Scientist: The target is a histidine triad (HIT) protein from Methanoculleus, possibly just one domain of it: MFGSPHLMFGARLRTNRPGHLLIIPYRHVADFFDATDAELAALLALVREAKTLLDDRFHPDGYNIGVNVRKAAGQTVMHLHLHVIPRYAGDVKDPRGGVRGAVPEKRVY

The starting binder is a nanobody, numbered sequentially along its chain: EVQLVESGGGLVQPGGSLRLSCAASDYTSDILMVGWYRQAPGKGREFVAAIFRSGSTYYADSVKGRFTISRDNSKNTVYLQMNSLRAEDTAVYYCAALGVSLSATDYWGQGTQVTVSS

Predicted starting complex, target first:
Amino acid sequence: MFGSPHLMFGARLRTNRPGHLLIIPYRHVADFFDATDAELAALLALVREAKTLLDDRFHPDGYNIGVNVRKAAGQTVMHLHLHVIPRYAGDVKDPRGGVRGAVPEKRVY
Amino acid sequence: EVQLVESGGGLVQPGGSLRLSCAASDYTSDILMVGWYRQAPGKGREFVAAIFRSGSTYYADSVKGRFTISRDNSKNTVYLQMNSLRAEDTAVYYCAALGVSLSATDYWGQGTQVTVSS
């Protein structure tokens, strides 16, 4: 009973910018790969529900979804943050590559 | 800004029923989910039930078939109908809302006590 296997949707939402959501489980889990199956299912359900709200409010043309895992990938707070990032046509000059832009020299090849 | 007020708690015998209410100052399109959580003395907070903006509902396994979450948009109120109550359901029940805004955190009520005792 000491973990929270029953803590479905035990998460909070925060925003960095209008429409950019951070979904953060209540349980202090640093590494995405240490999340339980129940926590992962809840996080994905929250992403799908968040998309419907973001579509209605901000009308984005697309999304990037991701997690930074450990320092090498830029994780600065050791508590799992799932990012939902709305994108708009023209918001960058060349969006090709998407999440591959985490390694700039490999964004496109 | 959202403020949440729970009501409907009380003392009830095992097998009885209660209906909890969570009234919000505004159930705008900024609220993604309203949920119920509970905390018994000396224990961690646990999930009970949730209703999403879409209308989807979810329940903890321990309450499935006994509890029903619902929403009345005309009254900005979410309900938790609790049937077949057991001593193990004794806890402070908190309503929570998950919102989307620049300064938002999750919103919590102050809680309502439910005591199931013979």
């Amino acid at each position: 009973m000491f973990g929270s296997p029953h803590l479905m949707f035990g998460a909070r939402l925060r925003t960095n910018r209008p429409g950019h959501l951070l979904i953060i489980p209540y349980r202090h889990v640093a590494d995405f790969f240490d999340a339980t199956d129940a926590e992962l299912a809840a996080l994905l359900a929250l992403v799908r529900e968040a998309k419907t709200l973001l579509d209605d409010r901000f009308h984005p043309d697309g999304y990037n979804i991701g997690v930074n895992v450990r320092k090498a990938a830029g994780q600065t707070v050791m508590h799992l943050h799932l990012h939902v990032i709305p994108r708009y046509a023209g918001d960058v000059k060349d969006p090709r590559g998407g999440v591959r832009g985490a390694v700039p020299e490999k964004r496109v090849y | 800004e959202v403020q949440l007020v729970e009501s409907g708690g009380g003392l009830v015998q095992p097998g009885g029923s209660l209906r909890l209410s969570c009234a919000a100052s505004d159930y705008t399109s900024d609220i993604l989910m309203v949920g119920w959580y509970r905390q018994a003395p000396g224990k961690g907070r646990e999930f009970v039930a949730a209703i999403f903006r879409s209308g989807s509902t979810y329940y903890a396994d321990s309450v499935k078939g006994r509890f029903t979450i619902s929403r009345d948009n005309s009254k900005n109120t979410v309900y938790l109908q609790m049937n077949s109550l057991r001593a193990e359901d004794t806890a402070v029940y908190y309503c929570a809302a998950l919102g989307v805004s620049l300064s938002a955190t999750d919103y919590w009520g102050q809680g309502t006590q439910v005591t199931v005792s013979s």

How does it sit?

Colleague: The structures and binding outcomes here are all computational estimates, with nothing measured. The binder's CDR1 and CDR2 lie against a target helix carrying Leu46, Glu49, Leu53, Asp56 and Arg57. Its Phe47 and Tyr58 cover the target's Met8 and Phe9, while CDR3 reaches the target's Leu13, Thr15 and Leu21.

Scientist: The first step puts glutamine in place of Leu32 in CDR1. Would the binder lose grip?

Colleague: Yes, its predicted grip loosens sharply. Leucine rests against the target's Glu49, Ala50 and Leu53, and with glutamine no reliable binding position emerges. A polar amide probably suits this largely greasy stretch of helix poorly.

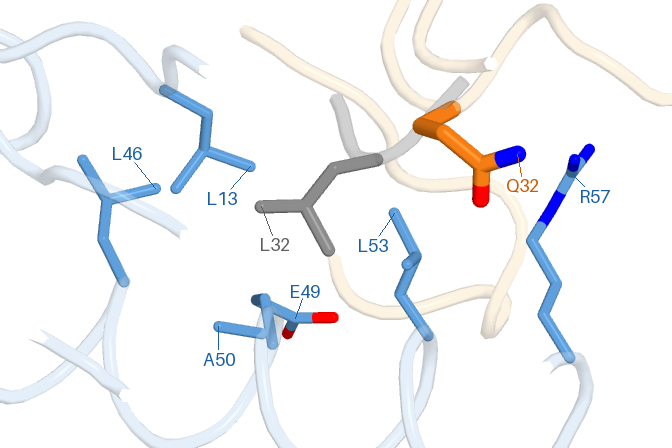
Glutamine in place of binder Leu32 near target Glu49, Ala50 and Leu53, with the old side chain gray, the new one orange and target residues blue. In every panel, a dashed line is a polar contact in that particular model; some don't hold up in repeat predictions, and the text doesn't count them.

Scientist: What happens to affinity with histidine in place of Ile31, next door?

Colleague: Predicted affinity holds about steady. Isoleucine only grazes the target's Leu53, and histidine finds no lasting partner. The binder shifts, losing its Asp30 salt bridge to the target's Arg57 but gaining hydrogen bonds from CDR2. Position 31 itself seems to contribute little.

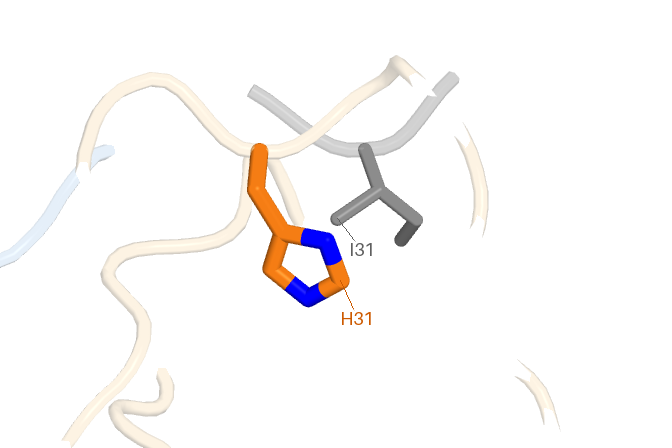
Histidine in place of binder Ile31, with no target residue near enough to draw.

Scientist: What is the expected outcome of serine in place of Asp30?

Colleague: Likely comparable to the best design so far, still the starting one. The salt bridge to the target's Arg57 goes, and serine merely brushes that residue and Leu53. The binder resettles, its Arg53 hydrogen bonding to the target's Thr52. The charge pair looks dispensable, perhaps because other contacts compensate.

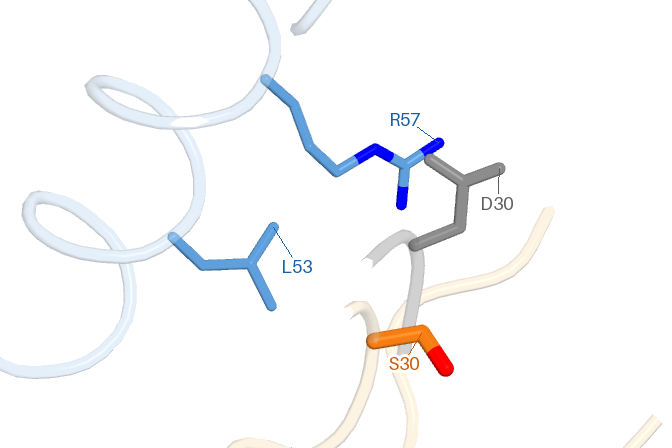
Serine in place of binder Asp30, beside target Leu53 and Arg57.

Scientist: With asparagine in place of Ser29, also in CDR1, does it bind less or more avidly?

Colleague: About equally avidly, by prediction. Serine donates or accepts hydrogen bonds, and here makes one with the target's Arg57. In a shifted pose, asparagine lacks that bond and just skims the target's Leu53, which suggests the bond is worth little.

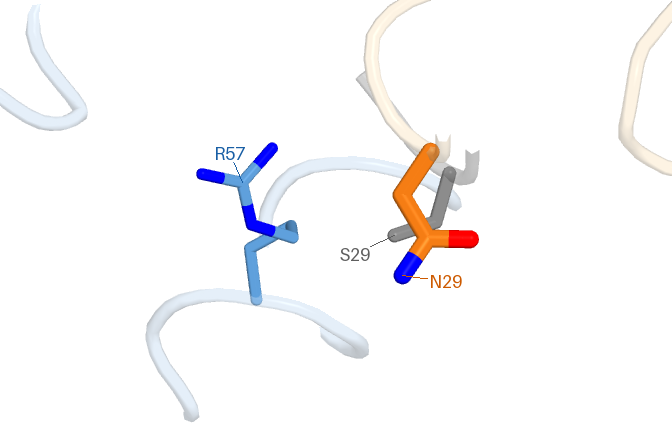
Asparagine in place of binder Ser29, with target Arg57.

Scientist: How does threonine in place of Ala50, in CDR2, affect recognition?

Colleague: Modelled recognition looks essentially the same. Alanine hardly reaches the target's Phe9, and threonine makes no persistent contact. As the binder moves, its Val100 takes over from its Leu98 against the target's Leu13. The extra bulk apparently fits without adding anything.

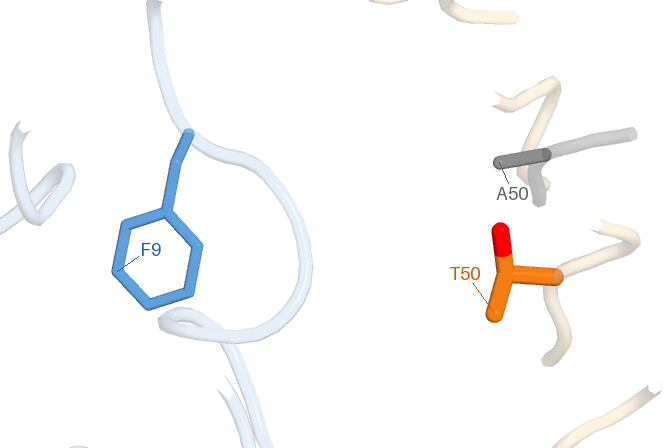
Threonine in place of binder Ala50, with target Phe9.

Scientist: Would isoleucine in place of Ser29 loosen the grip?

Colleague: No, the predicted grip stays much the same. Isoleucine cannot keep serine's hydrogen bond to the target's Arg57 and gains no stable contact, though the binder's Asp30 now leans on the target's Leu53. A hydrophobic group probably has nothing to bury against here.

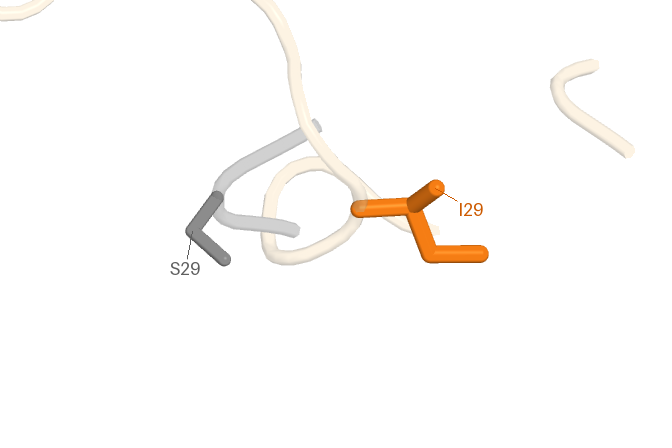
Isoleucine in place of binder Ser29, with the old binder overlaid on the new pose and no target residue near enough to draw.

Scientist: What does glutamate in place of Leu102, in CDR3, do to affinity?

Colleague: Computed affinity barely changes. Leucine touches the target's Pro18 and hydrogen bonds to Thr15 through the backbone. Glutamate, in a shifted pose, simply rests against Thr15. Tolerance of a charge suggests that leucine is not deeply buried.

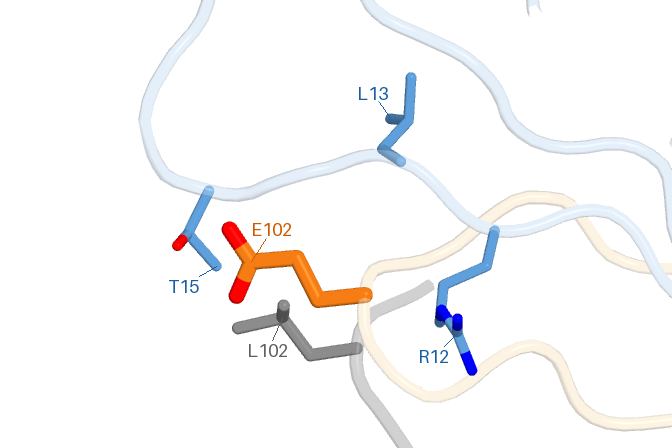
Glutamate in place of binder Leu102 near target Arg12, Leu13 and Thr15, with the old binder overlaid on the new pose.

Scientist: What should we expect from leucine in place of Ser29?

Colleague: Binding is likely comparable to the best design so far. The hydrogen bond to the target's Arg57 disappears again, and leucine holds nothing steadily. With polar and greasy replacements faring alike, this position appears peripheral.

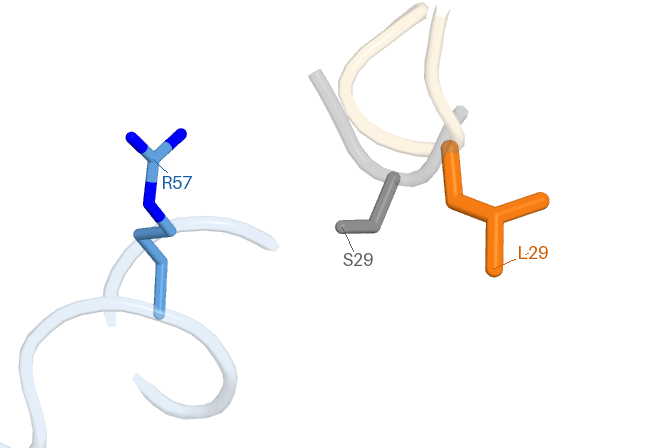
Leucine in place of binder Ser29, with target Arg57.

Scientist: Does proline in place of Ser54, in CDR2, make it bind less or more avidly?

Colleague: Far less avidly, the prediction says. Serine hydrogen bonds to the target's Glu49, while the proline variant has no dependable pose. Proline lacks both a hydroxyl and a backbone NH to donate, and it may also distort the loop.

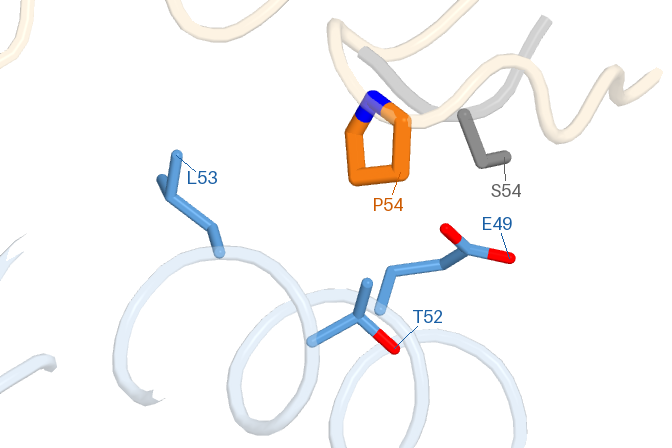
Proline in place of binder Ser54, near target Glu49, Thr52 and Leu53.

Scientist: And how is recognition with aspartate in place of Ser54?

Colleague: Predicted recognition suffers badly, and the binder cannot be placed with confidence. Where serine offers the target's Glu49 a hydrogen bond, aspartate would bring a like charge, so repulsion is a plausible cause.

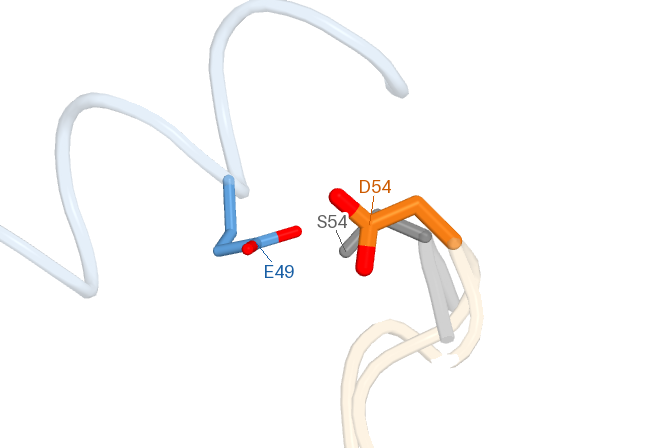
Aspartate in place of binder Ser54 near target Glu49, with the variant overlaid on the earlier design's pose.

Scientist: Would it lose grip with arginine in place of Ser54?

Colleague: Yes, the modelled grip loosens, though less severely. Despite its positive charge, arginine forms no salt bridge with the target's Glu49. The binder shifts, serine's hydrogen bond is gone, and arginine lies against the target's Thr52. Together, these replacements suggest the site needs a small, neutral hydrogen bond donor.

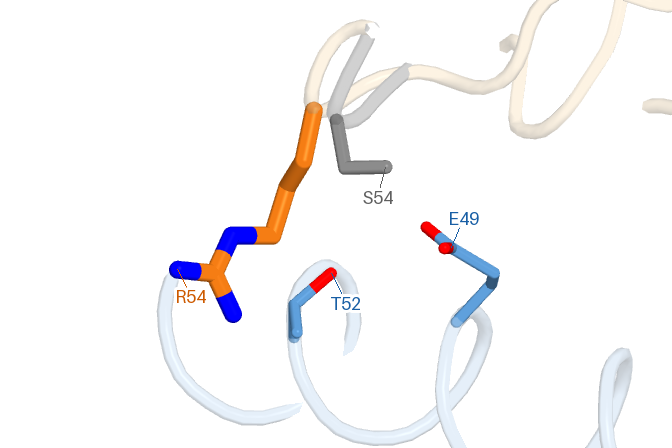
Arginine in place of binder Ser54, beside target Glu49 and Thr52.

Scientist: What happens to affinity with arginine in place of Phe52, also in CDR2?

Colleague: Predicted affinity falls steeply. The ring nestles among the target's Phe9, Leu46 and Glu49, and with arginine no trustworthy arrangement appears. Even with a glutamate nearby, this mostly hydrophobic patch seems a poor home for a charge.

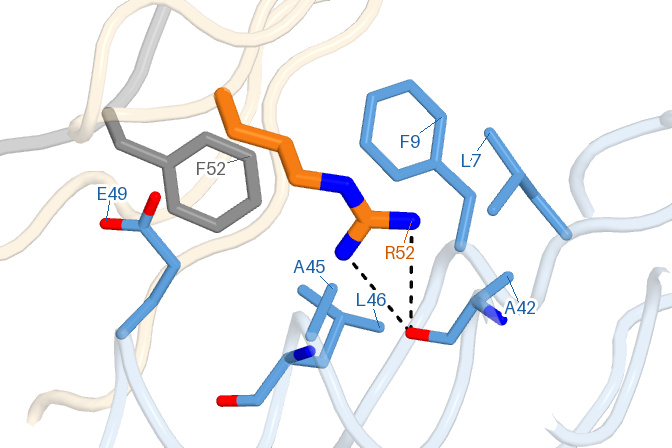
Arginine in place of binder Phe52, near target Phe9, Leu46 and Glu49.

Scientist: What is expected of asparagine in place of Ser101, in CDR3?

Colleague: Likely comparable binding. Neither polar side chain keeps a contact with the target, which may be why the exchange matters little. The binder's neighbouring Leu102 just trades its packing against the target's Pro18 for Thr15.

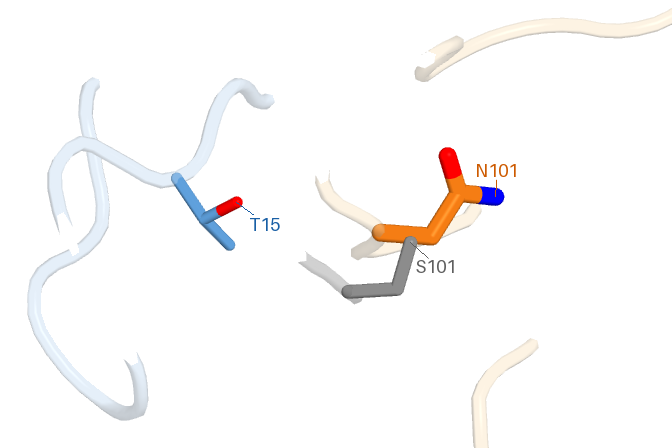
Asparagine in place of binder Ser101, with target Thr15.

Scientist: With tryptophan in place of Tyr58, in CDR2, does it bind less or more avidly?

Colleague: More avidly, by prediction, and this becomes the best design so far. Tyrosine lies on the target's Met8 and Phe9, whereas tryptophan, in a shifted pose, covers the helix at Ala41, Ala42 and Ala45. Those small side chains plausibly leave a flat bed for a broad ring. The binder's framework Tyr37 also gains contact with the target's Met8 and a hydrogen bond to the Leu7 backbone, so the benefit may be spread across the new fit.

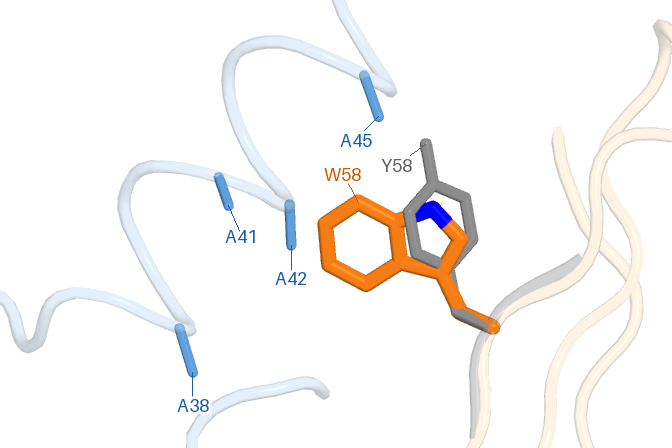
Tryptophan in place of binder Tyr58 near target Ala38, Ala41, Ala42 and Ala45, with the old binder overlaid on the new pose.

Scientist: Keeping Trp58, how does tyrosine in place of Leu102 affect recognition?

Colleague: Predicted recognition improves, making this the best design so far. In the current pose leucine touches the target's Leu13 and Thr15. Tyrosine keeps both and adds Arg14, while the binder's Thr105 gains a hydrogen bond to the backbone of the target's Ala11. A flat ring probably covers this stretch more fully and steadies CDR3.

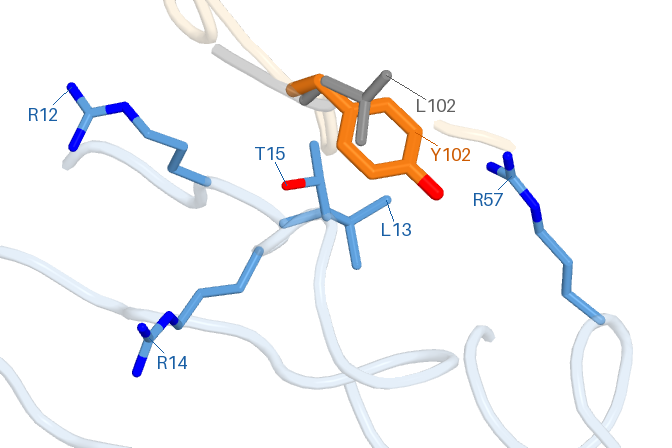
Tyrosine in place of binder Leu102, near target Leu13, Arg14 and Thr15.

Scientist: From that design, would tryptophan in place of Tyr102 cost any grip?

Colleague: Yes, the computed grip loosens, so tyrosine stays. Tryptophan keeps the target's Thr15 but lets go of Leu13 and Arg14, and the binder's Thr105 loses its hold on the target's Ala11 and Arg12. The larger ring may be too bulky for the loop to lie close.

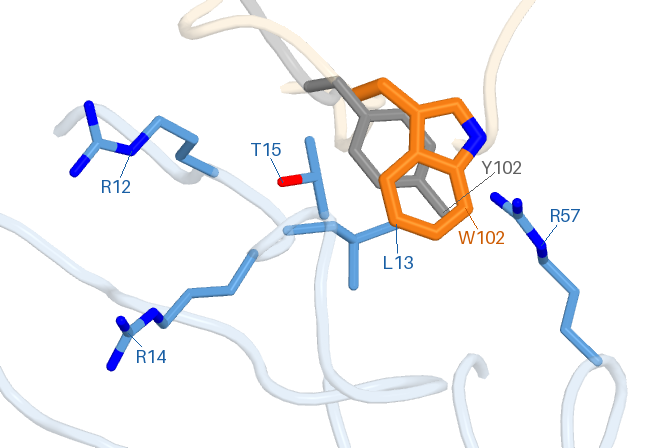
Tryptophan in place of binder Tyr102, near target Arg12, Leu13, Arg14 and Thr15.

Scientist: And affinity with phenylalanine in place of Tyr102?

Colleague: Expected affinity holds about steady, and tyrosine is retained. Phenylalanine meets the same target residues, Leu13, Arg14 and Thr15, suggesting that the ring matters more than the hydroxyl.

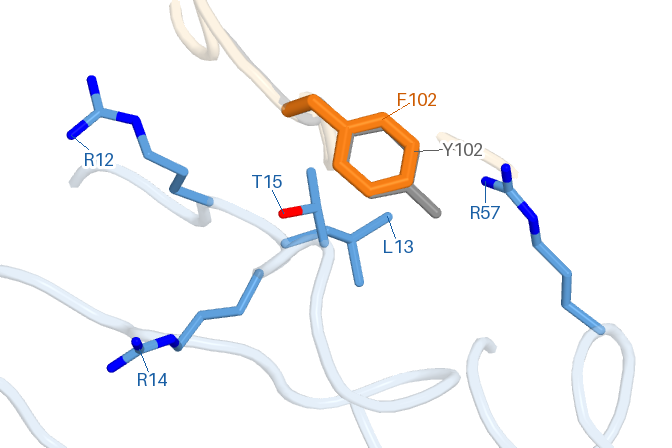
Phenylalanine in place of binder Tyr102, near target Leu13, Arg14 and Thr15.

Scientist: Which design comes out best overall?

Colleague: The one carrying Trp58 and Tyr102, with a confidently modelled interface and far better predicted binding than the start: EVQLVESGGGLVQPGGSLRLSCAASDYTSDILMVGWYRQAPGKGREFVAAIFRSGSTWYADSVKGRFTISRDNSKNTVYLQMNSLRAEDTAVYYCAALGVSYSATDYWGQGTQVTVSS

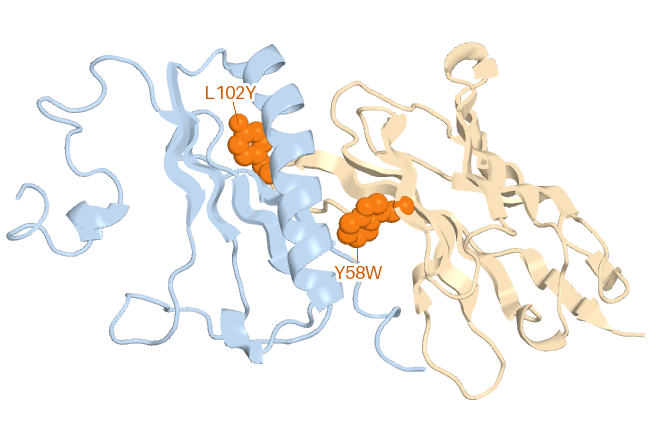
The whole final complex, with the target pale blue, the binder pale orange and the side chains that differ from the start as orange spheres.

Scientist: So what does this target want from a binder?

Colleague: The predictions favor hydrophobic cover along its helix: the binder's Leu32 against Ala50 and Leu53, Phe52 against Leu46, and a broad ring at 58 over Ala41 and Ala42. They favor a small donor, serine at 54, facing the target's Glu49, and tyrosine or phenylalanine at 102 along the target's Leu13 to Thr15. The binder's Arg53 also pairs with the target's Asp56, and its Leu98 and Val100 add hydrophobic contact, though no step tests them.

Binder positions 29, 30, 31, 50 and 101 tolerate the replacements tried on the starting design, without predicted gain. The predictions argue against glutamine at 32, arginine at 52, proline or a charged side chain at 54, and a ring as large as tryptophan at 102.